# Pairing a minibinder with the strands of a polygalacturonase

An exposed β-strand poses two chemical problems at once: its backbone amides and carbonyls need hydrogen-bond partners, and the nonpolar side chains beside them need cover from water. The site on this Fagaceae polygalacturonase offers such strands, rich in isoleucine and phenylalanine and bordered by polar loops. Every structure and binding verdict here is predicted, and none is measured.

Target sequence: MAFFPSRTASDIHFENIIMNNVSNPILIDQGYCPNSQCSNQSPSKVKISNVSFKNIKGTSSTKEAVKLICSNGVPCQQVVVADIDLVYKGAGGSATSTSVNVKPTVSGKQNPPACTPKQ

Starting minibinder, 87 residues: GKVKVRNNVSIEVDKKEDVDAVKKLLKVFAIDKDGKEIEATLTYDKDDAKKKKATATATLPLKKGKNYKIVYSFDGYTFVYAGINVQ

Predicted starting complex, target first:
Amino acid sequence: MAFFPSRTASDIHFENIIMNNVSNPILIDQGYCPNSQCSNQSPSKVKISNVSFKNIKGTSSTKEAVKLICSNGVPCQQVVVADIDLVYKGAGGSATSTSVNVKPTVSGKQNPPACTPKQ
Amino acid sequence: GKVKVRNNVSIEVDKKEDVDAVKKLLKVFAIDKDGKEIEATLTYDKDDAKKKKATATATLPLKKGKNYKIVYSFDGYTFVYAGINVQ
């Protein structure tokens, strides 16, 4: 018995960015609570729509260079990932991309390779 | 020197009268490598109330050559962030 007001965050665009050894350079995380102050009772998260990451290149300090973690109850929509070239310079192999509860539109260069949208 | 980093975000609501309330809940900030937060100045589009939304341009005065994480937060929850190196 919880009625949430419909709230959608949208029109968020990260374009033409050069990154130099950045941790978690591309991240959506609907459940992240940085101070543990969010207290969470319920999944009262804002819906995310119309977010783009375009023409982003450089180096990532984390192997997981793209991480799109959306809520099962309120999946992300209209997420674009285009022309990404992020190199992981650490041990343990090439950079990776993870997507959960989101089907991003993927185009152009993709390094790391885009995740298969099944999580 | 500092440079200005631009970011946009819109929040849509069900009723026009809720627009001012969501402006109080939306925050954009940068986090440096030491965890220090630099809050953005949010400038809202004047005509958006007719469309039941708040559209903000976030301006962050960031130091050249430094890495930051740019964080979008609503009602205390982080929902998007991306790392940048400021040129």
């Amino acid at each position: 018995m919880a009625f949430f007001p419909s709230r959608t965050a949208s029109d968020i665009h990260f374009e033409n960015i050069i990154m130099n050894n950045v941790s978690n350079p591309i991240l959506i995380d609907q459940g992240y609570c940085p101070n543990s102050q969010c207290s969470n009772q319920s999944p009262s998260k804002v819906k995310i729509s119309n977010v783009s990451f375009k023409n982003i290149k450089g180096t990532s300090s984390t192997k997981e260079a793209v991480k799109l973690i959306c809520s099962n109850g309120v999946p992300c929509q209209q997420v674009v990932v285009a022309d990404i070239d992020l190199v992981y310079k650490g041990a343990g192999g090439s950079a990776t991309s993870t997507s959960v509860n989101v089907k991003p539109t993927v185009s152009g260069k993709q390094n790391p390779p885009a995740c298969t949208p099944k999580q | 020197g500092k440079v200005k980093v631009r970011n946009n975000v819109s929040i849509e609501v069900d009723k026009k009268e809720d627009v001012d309330a969501v402006k109080k809940l939306l925050k954009v900030f940068a986090i440096d490598k030491d965890g220090k937060e630099i809050e953005a100045t949010l400038t809202y589009d004047k005509d958006d109330a007719k469309k039941k939304k708040a559209t903000a341009t976030a301006t962050l005065p960031l130091k050249k050559g430094k890495n930051y994480k740019i964080v979008y937060s609503f009602d205390g929850y982080t929902f998007v962030y991306a790392g940048i190196n400021v040129q």

The starting design pairs its first and seventh strands with the target's backbone and is the initial running best. All substitutions are in the binder.

## Round 1: L25A and I84F

Leu25, in the binder's helix, grazes target Arg7, while Ile84, on the seventh strand, rests against target Ile17. With both replaced, the design is expected to bind about as well as before, so the start remains the running best.

Ala25 has no lasting contact, and Phe84 only brushes target Ile17, Met19 and Val22. The larger ring apparently finds no pocket to fill.

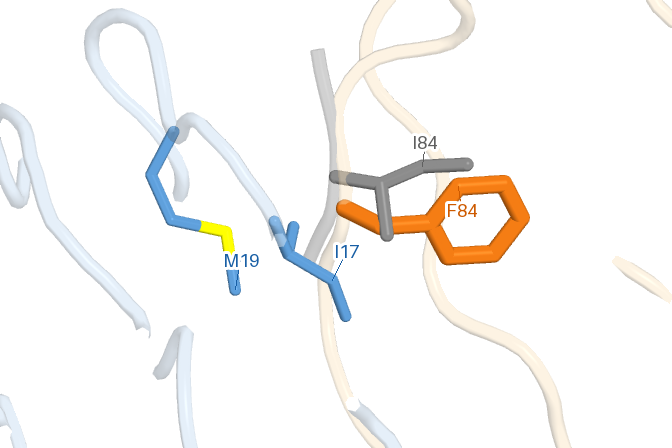
I84F beside target Ile17 and Met19, with the old side chain gray, the new one orange and target residues blue. Throughout, dashed lines are the polar contacts of just the one model drawn; some don't hold up in repeat predictions, and the text doesn't count them.

## Round 2: Y77K and A82K

Binder Tyr77 lies in a loop against target Cys38, and Ala82 faces target Phe14. The double lysine variant is expected to be a weaker binder and is dropped.

The prediction cannot place it reliably, so there are no new contacts to read. A charge next to Phe14 could be costly to take out of water, but the loss of the tyrosine may also matter.

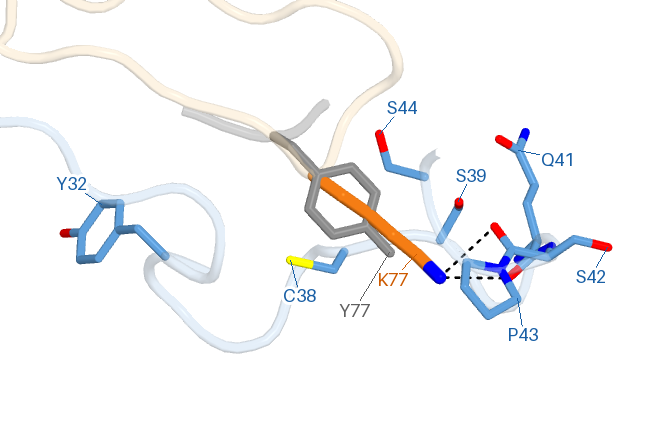
Y77K with target residues including Tyr32, Cys38 and Pro43.

## Round 3: I84V

This substitution trims one carbon from the binder side chain touching target Ile17. Predicted binding is essentially unchanged, and Ile84 stays.

Valine still reaches Ile17 and keeps the β-branching that suits a strand, so the extra carbon seems dispensable.

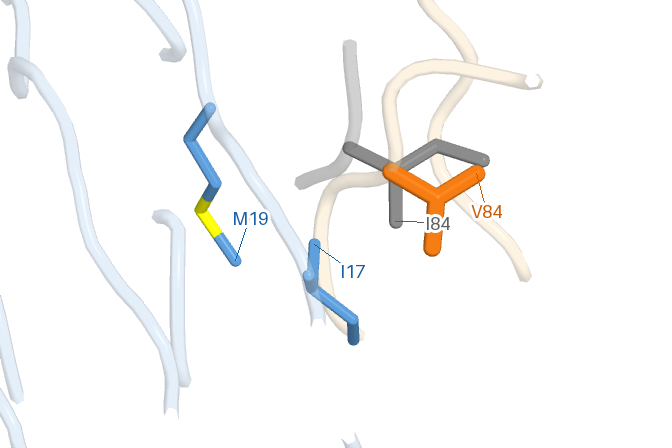
I84V near target Ile17 and Met19.

## Round 4: Y72W and I84A

Tyr72, on the binder's sixth strand, covers target Ile12 and Phe14, and Ile84 meets target Ile17. Together these substitutions are expected to give a weaker binder, and neither is kept.

Trp72 only skims Ile12 and Phe14, as Ala84 does Ile17 and Met19. The indole may fit poorly and the alanine may be too short. The earlier tolerance at 84 casts suspicion on the tryptophan without isolating it.

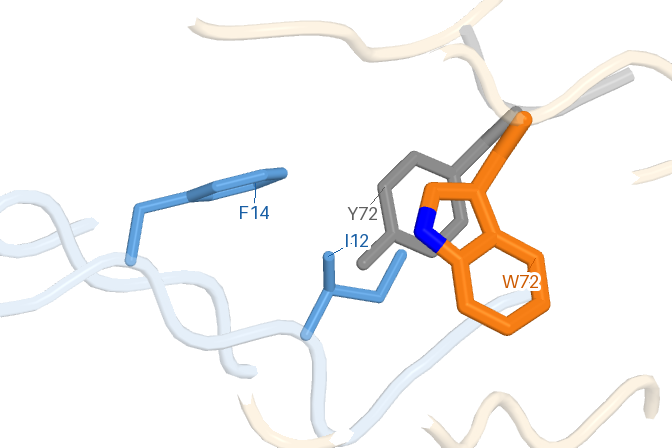
Y72W against target Ile12 and Phe14.

## Round 5: K53Q and Y77F

Binder Lys53 forms a salt bridge with target Asp11, and Tyr77 leans on target Cys38. The variant is expected to be neither stronger nor weaker, leaving the running best in place.

Gln53 loses steady contact with the target, while Phe77 keeps Cys38 and adds Pro43. Unless the effects cancel, neither the salt bridge nor the hydroxyl contributes much, perhaps because water competes for both.

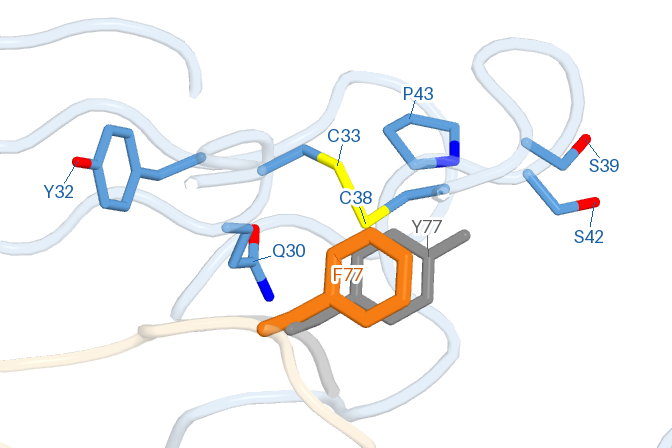
Y77F among target residues including Tyr32, Cys38 and Pro43.

## Round 6: S10H

Binder Ser10 pairs through its backbone with the target's own Ser10 and also hydrogen-bonds to target Asp11. Histidine here is expected to make a weaker binder, so serine stays.

The backbone pairing survives, and His10 lies against both target residues, but the hydrogen bond to Asp11 is gone. A small hydroxyl probably meets that aspartate at a distance and angle that an imidazole cannot match.

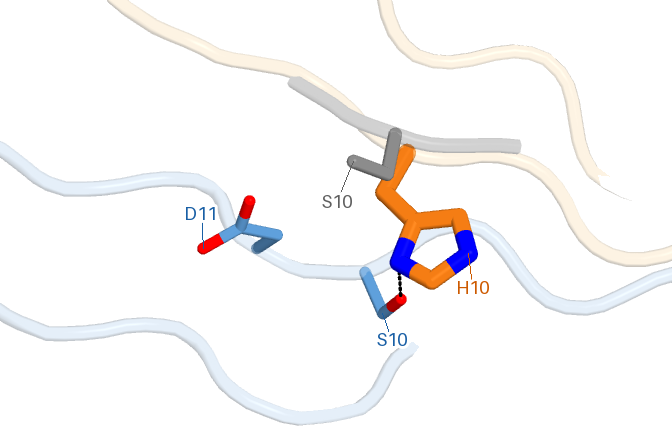
S10H opposite target Ser10 and Asp11.

## Round 7: V9K and I11V

On the binder's first strand, Val9 contacts target Ile12 and Ile11 contacts target Ala9. The result is expected to be a much weaker binder and is discarded.

No dependable bound arrangement emerges. Lysine puts a charge where a branched hydrocarbon met Ile12, which seems the harsher change, although shortening Ile11 could contribute.

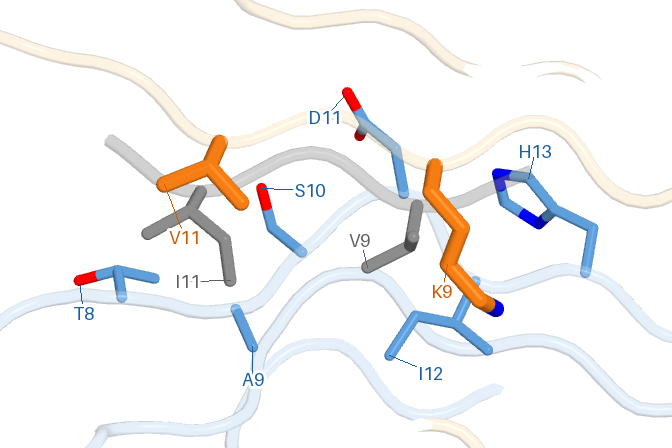
V9K and I11V along the target stretch from Thr8 to His13.

## Round 8: L25A and V80A

Binder Leu25 has only its glancing contact with target Arg7, whereas Val80 sits against target Ile12 and Phe14. A weaker binder is expected from this pair, and the running best holds.

Ala25 again makes no steady contact. Ala80 gives up Ile12 and Phe14 and merely grazes target Leu27, and binder Phe79 loses its backbone hydrogen bond to target Asp29. Since L25A was tolerated alongside I84F, lost nonpolar bulk at 80 is the likelier cause, though it is not tested alone.

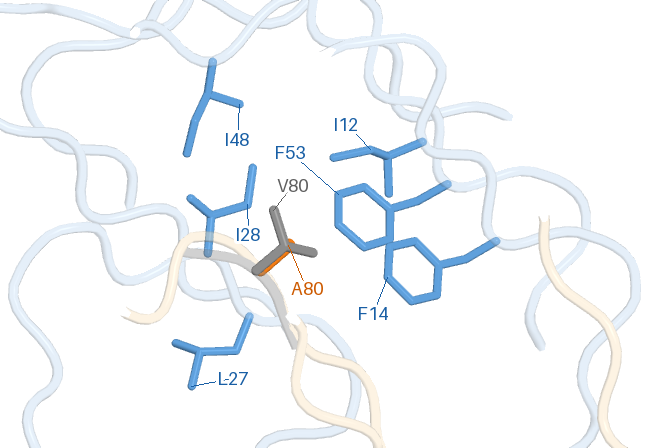
V80A with target residues including Ile12, Phe14 and Leu27.

## Round 9: D14Q

Asp14, in a binder loop, hydrogen-bonds to the backbone of target Ser6. Expected binding hardly moves with glutamine, and the substitution is not adopted.

Gln14 touches Ser6 without the hydrogen bond. At this loop-to-loop margin, the bond is probably worth little more than one to water.

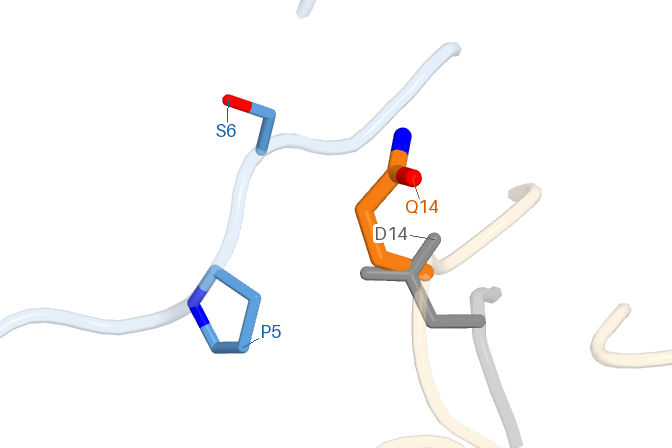
D14Q next to target Pro5 and Ser6.

## Round 10: F79W

Binder Phe79 contacts target Ala9, Ile12 and Ile48 while its backbone pairs with target Asp29. The tryptophan variant is expected to be a comparable binder, so Phe79 remains.

Trp79 keeps the backbone bond, but its ring lies against target Tyr32 instead. Binder Phe74 picks up target Ala9 and Val80 picks up target Ile28, so the contacts seem to be redistributed with no net gain.

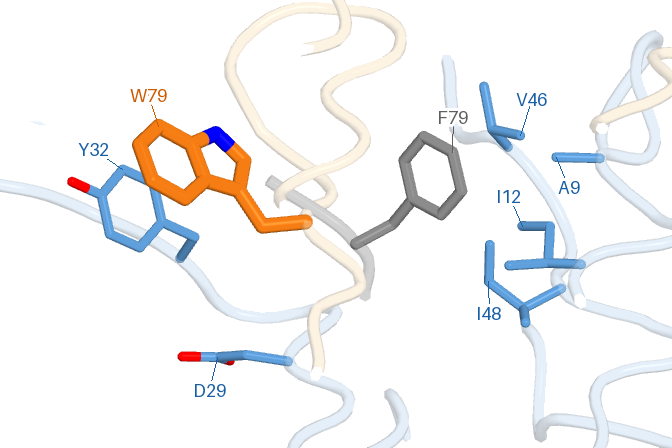
F79W with target residues including Ile12, Asp29, Tyr32 and Ile48.

## Round 11: V28I

Val28, on the binder's second strand, has no persistent contact with the target. Isoleucine leaves predicted binding much the same and is not carried forward.

The new side chain also stays clear of the target. Binder Val80 gains a contact with the target's Ile28, an indirect shift of little apparent consequence.

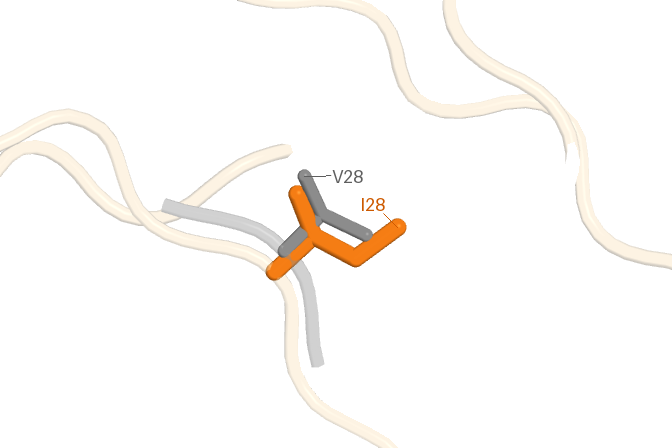
V28I, with no target residue close enough to be drawn.

## Round 12: Y81Q and I84Q

Binder Tyr81 lies over target Asn24 and Leu27 and pairs with the Leu27 backbone, while Ile84 touches target Ile17. This design is expected to be a much stronger binder, and it becomes the running best with both glutamines.

Gln81 retains the Leu27 interactions and adds hydrogen bonds to the backbone of target Ser23 and Asn24. Gln84 makes only light contact with Ile17, and binder Ala82 now reaches target Phe53. A flexible amide plausibly satisfies the loop's backbone groups better than a ring lying over them, but the gain belongs to the pair, since neither substitution is tried alone.

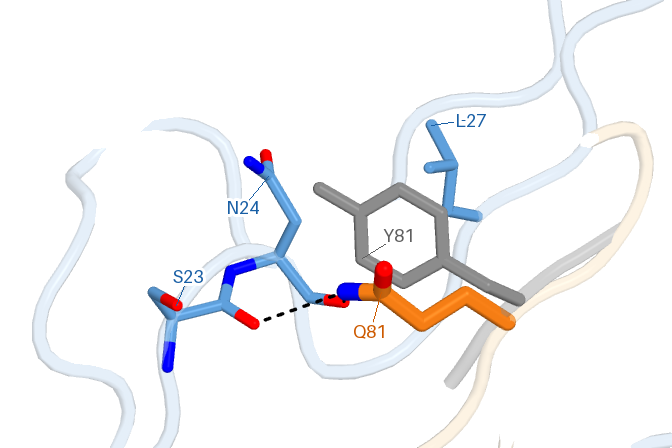
Y81Q beside target Ser23, Asn24 and Leu27.

## Round 13: A82M

In the new running best, the methyl group of binder Ala82 touches target Phe14 and Phe53. With methionine, the design is expected to be a stronger binder still, and it takes over as the running best.

Met82 keeps both phenylalanines and extends to target Ile17, Ile26 and Ile56. Its unbranched, flexible chain apparently fills a hydrophobic pocket that alanine leaves largely empty. Lysine has similar reach, so its charge may explain part of the loss in round 2.

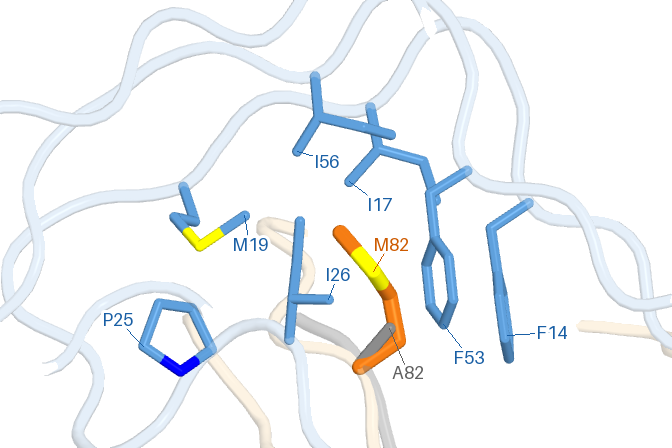
A82M among target residues including Phe14, Ile17, Ile26, Phe53 and Ile56.

## Round 14: V22D

Val22, in the binder's helix, rests against target Arg7. Aspartate at this position is expected to yield a much weaker binder and is rejected.

Asp22 does form a salt bridge with Arg7, while far along the interface binder Asn85 and Gln87 lose contact with target Ile18. The ion pair evidently does not make up for replacing valine, perhaps because the helix seats differently.

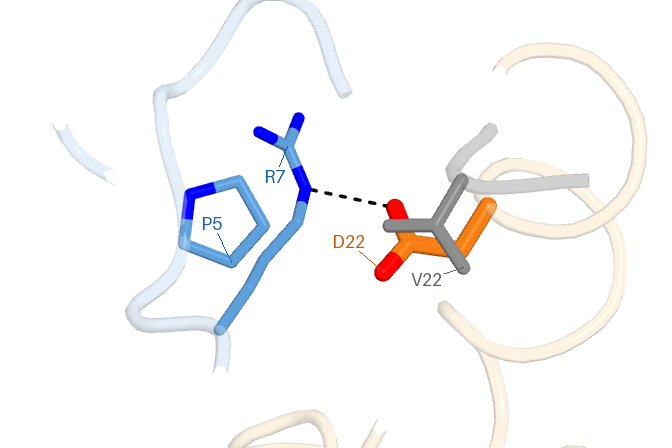
V22D near target Pro5 and Arg7.

## Round 15: V22L

The binder valine that touches target Arg7 now becomes leucine. Here too a much weaker binder is expected, and Val22 stays.

Leu22 still contacts Arg7, though binder Tyr72 loses target Ile12. The contacts alone do not explain so large a drop. Because a charged and a nonpolar replacement both fare badly, valine's compact, β-branched shape may be what the position needs.

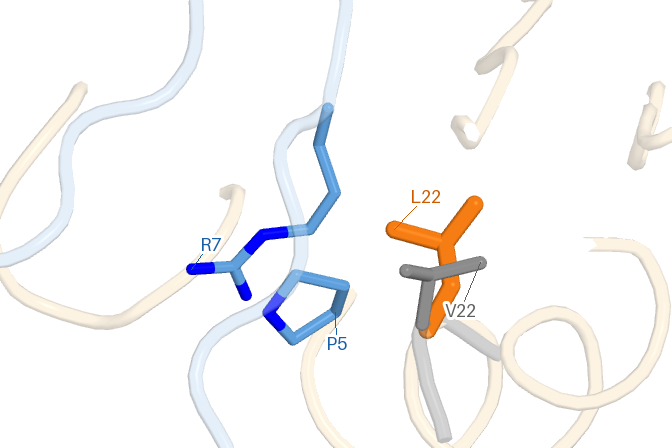
V22L near target Pro5 and Arg7.

## Round 16: K69R

Binder Lys69 lies along the target's Val22 and hydrogen-bonds to its Ser23. Arginine is expected to give an equivalent binder, and the running best keeps lysine.

Arg69 preserves the Val22 contact but lacks the hydrogen bond. That bond seems to matter little, and either side chain can offer the valine an aliphatic stem.

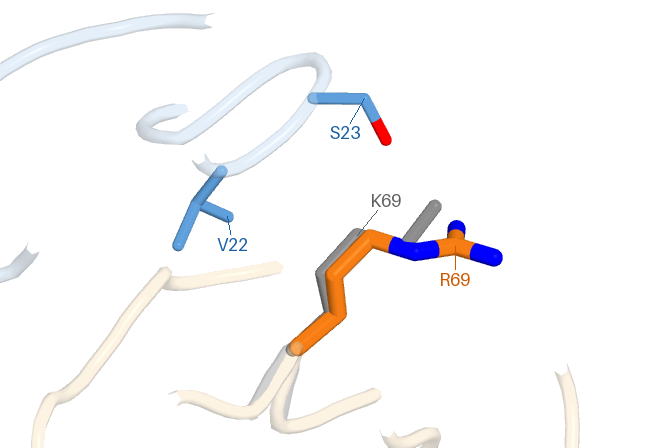
K69R beside target Val22 and Ser23.

## Round 17: G83L

Gly83, on the binder's seventh strand, makes a backbone hydrogen bond with target Pro25. The leucine variant is expected to be a far weaker binder and is set aside.

Leu83 touches target Met19 and Val22, but the Pro25 bond disappears. Binder Asn67 also loses target Asn20, and Lys69 loses target Val22. Glycine probably permits a close backbone approach that the added bulk prevents.

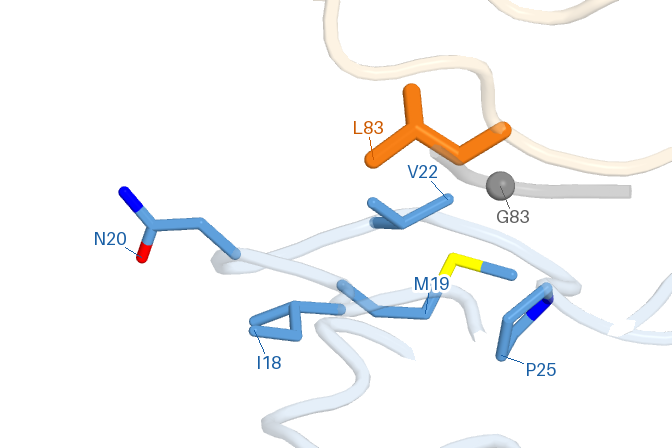
G83L with target residues including Met19, Asn20, Val22 and Pro25.

## The final design

The best design overall comes from round 13 and carries Y81Q, A82M and I84Q. It is expected to be a much stronger binder than the start, and its interface is predicted with confidence.

Final sequence: GKVKVRNNVSIEVDKKEDVDAVKKLLKVFAIDKDGKEIEATLTYDKDDAKKKKATATATLPLKKGKNYKIVYSFDGYTFVQMGQNVQ

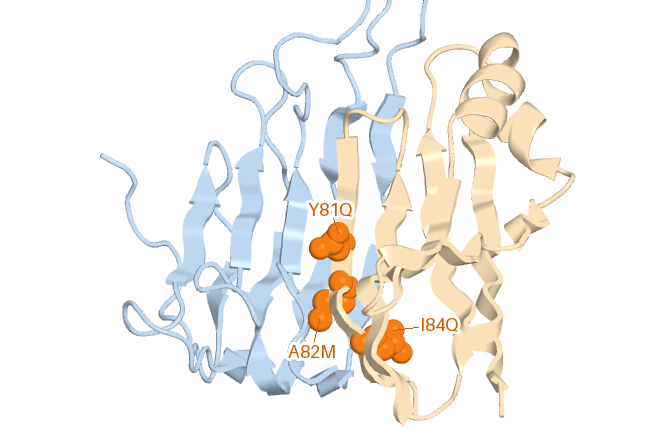
The whole final complex, with the target pale blue, the binder pale orange and side chains that differ from the start as orange spheres.

## What this target wants

The predictions favor a binder that pairs backbone with the target on two fronts: Ser10 and Glu12 with target Ser10 and Thr8, and Phe79, Gln81 and Gly83 with target Asp29, Leu27 and Pro25. Between them, they favor a long, flexible, nonpolar side chain at 82, where methionine reaches the pocket around target Phe14, Ile26 and Phe53. Binder Val9, Tyr72 and Val80 cover target Ile12, the latter two also Phe14, and all seem worth keeping, though each was changed only as part of a pair.

Glutamine at 81, bonded to the backbone of the target's Asn24 loop, is favored together with glutamine at 84. Small residues are preferred at three binder positions: serine at 10, valine at 22 and glycine at 83. The peripheral polar contacts from 14, 53 and 69 look negotiable.

The predictions argue against lysine facing the hydrophobic patch, against bulk where the backbones meet, and against giving up a well-fitted residue merely to gain a salt bridge.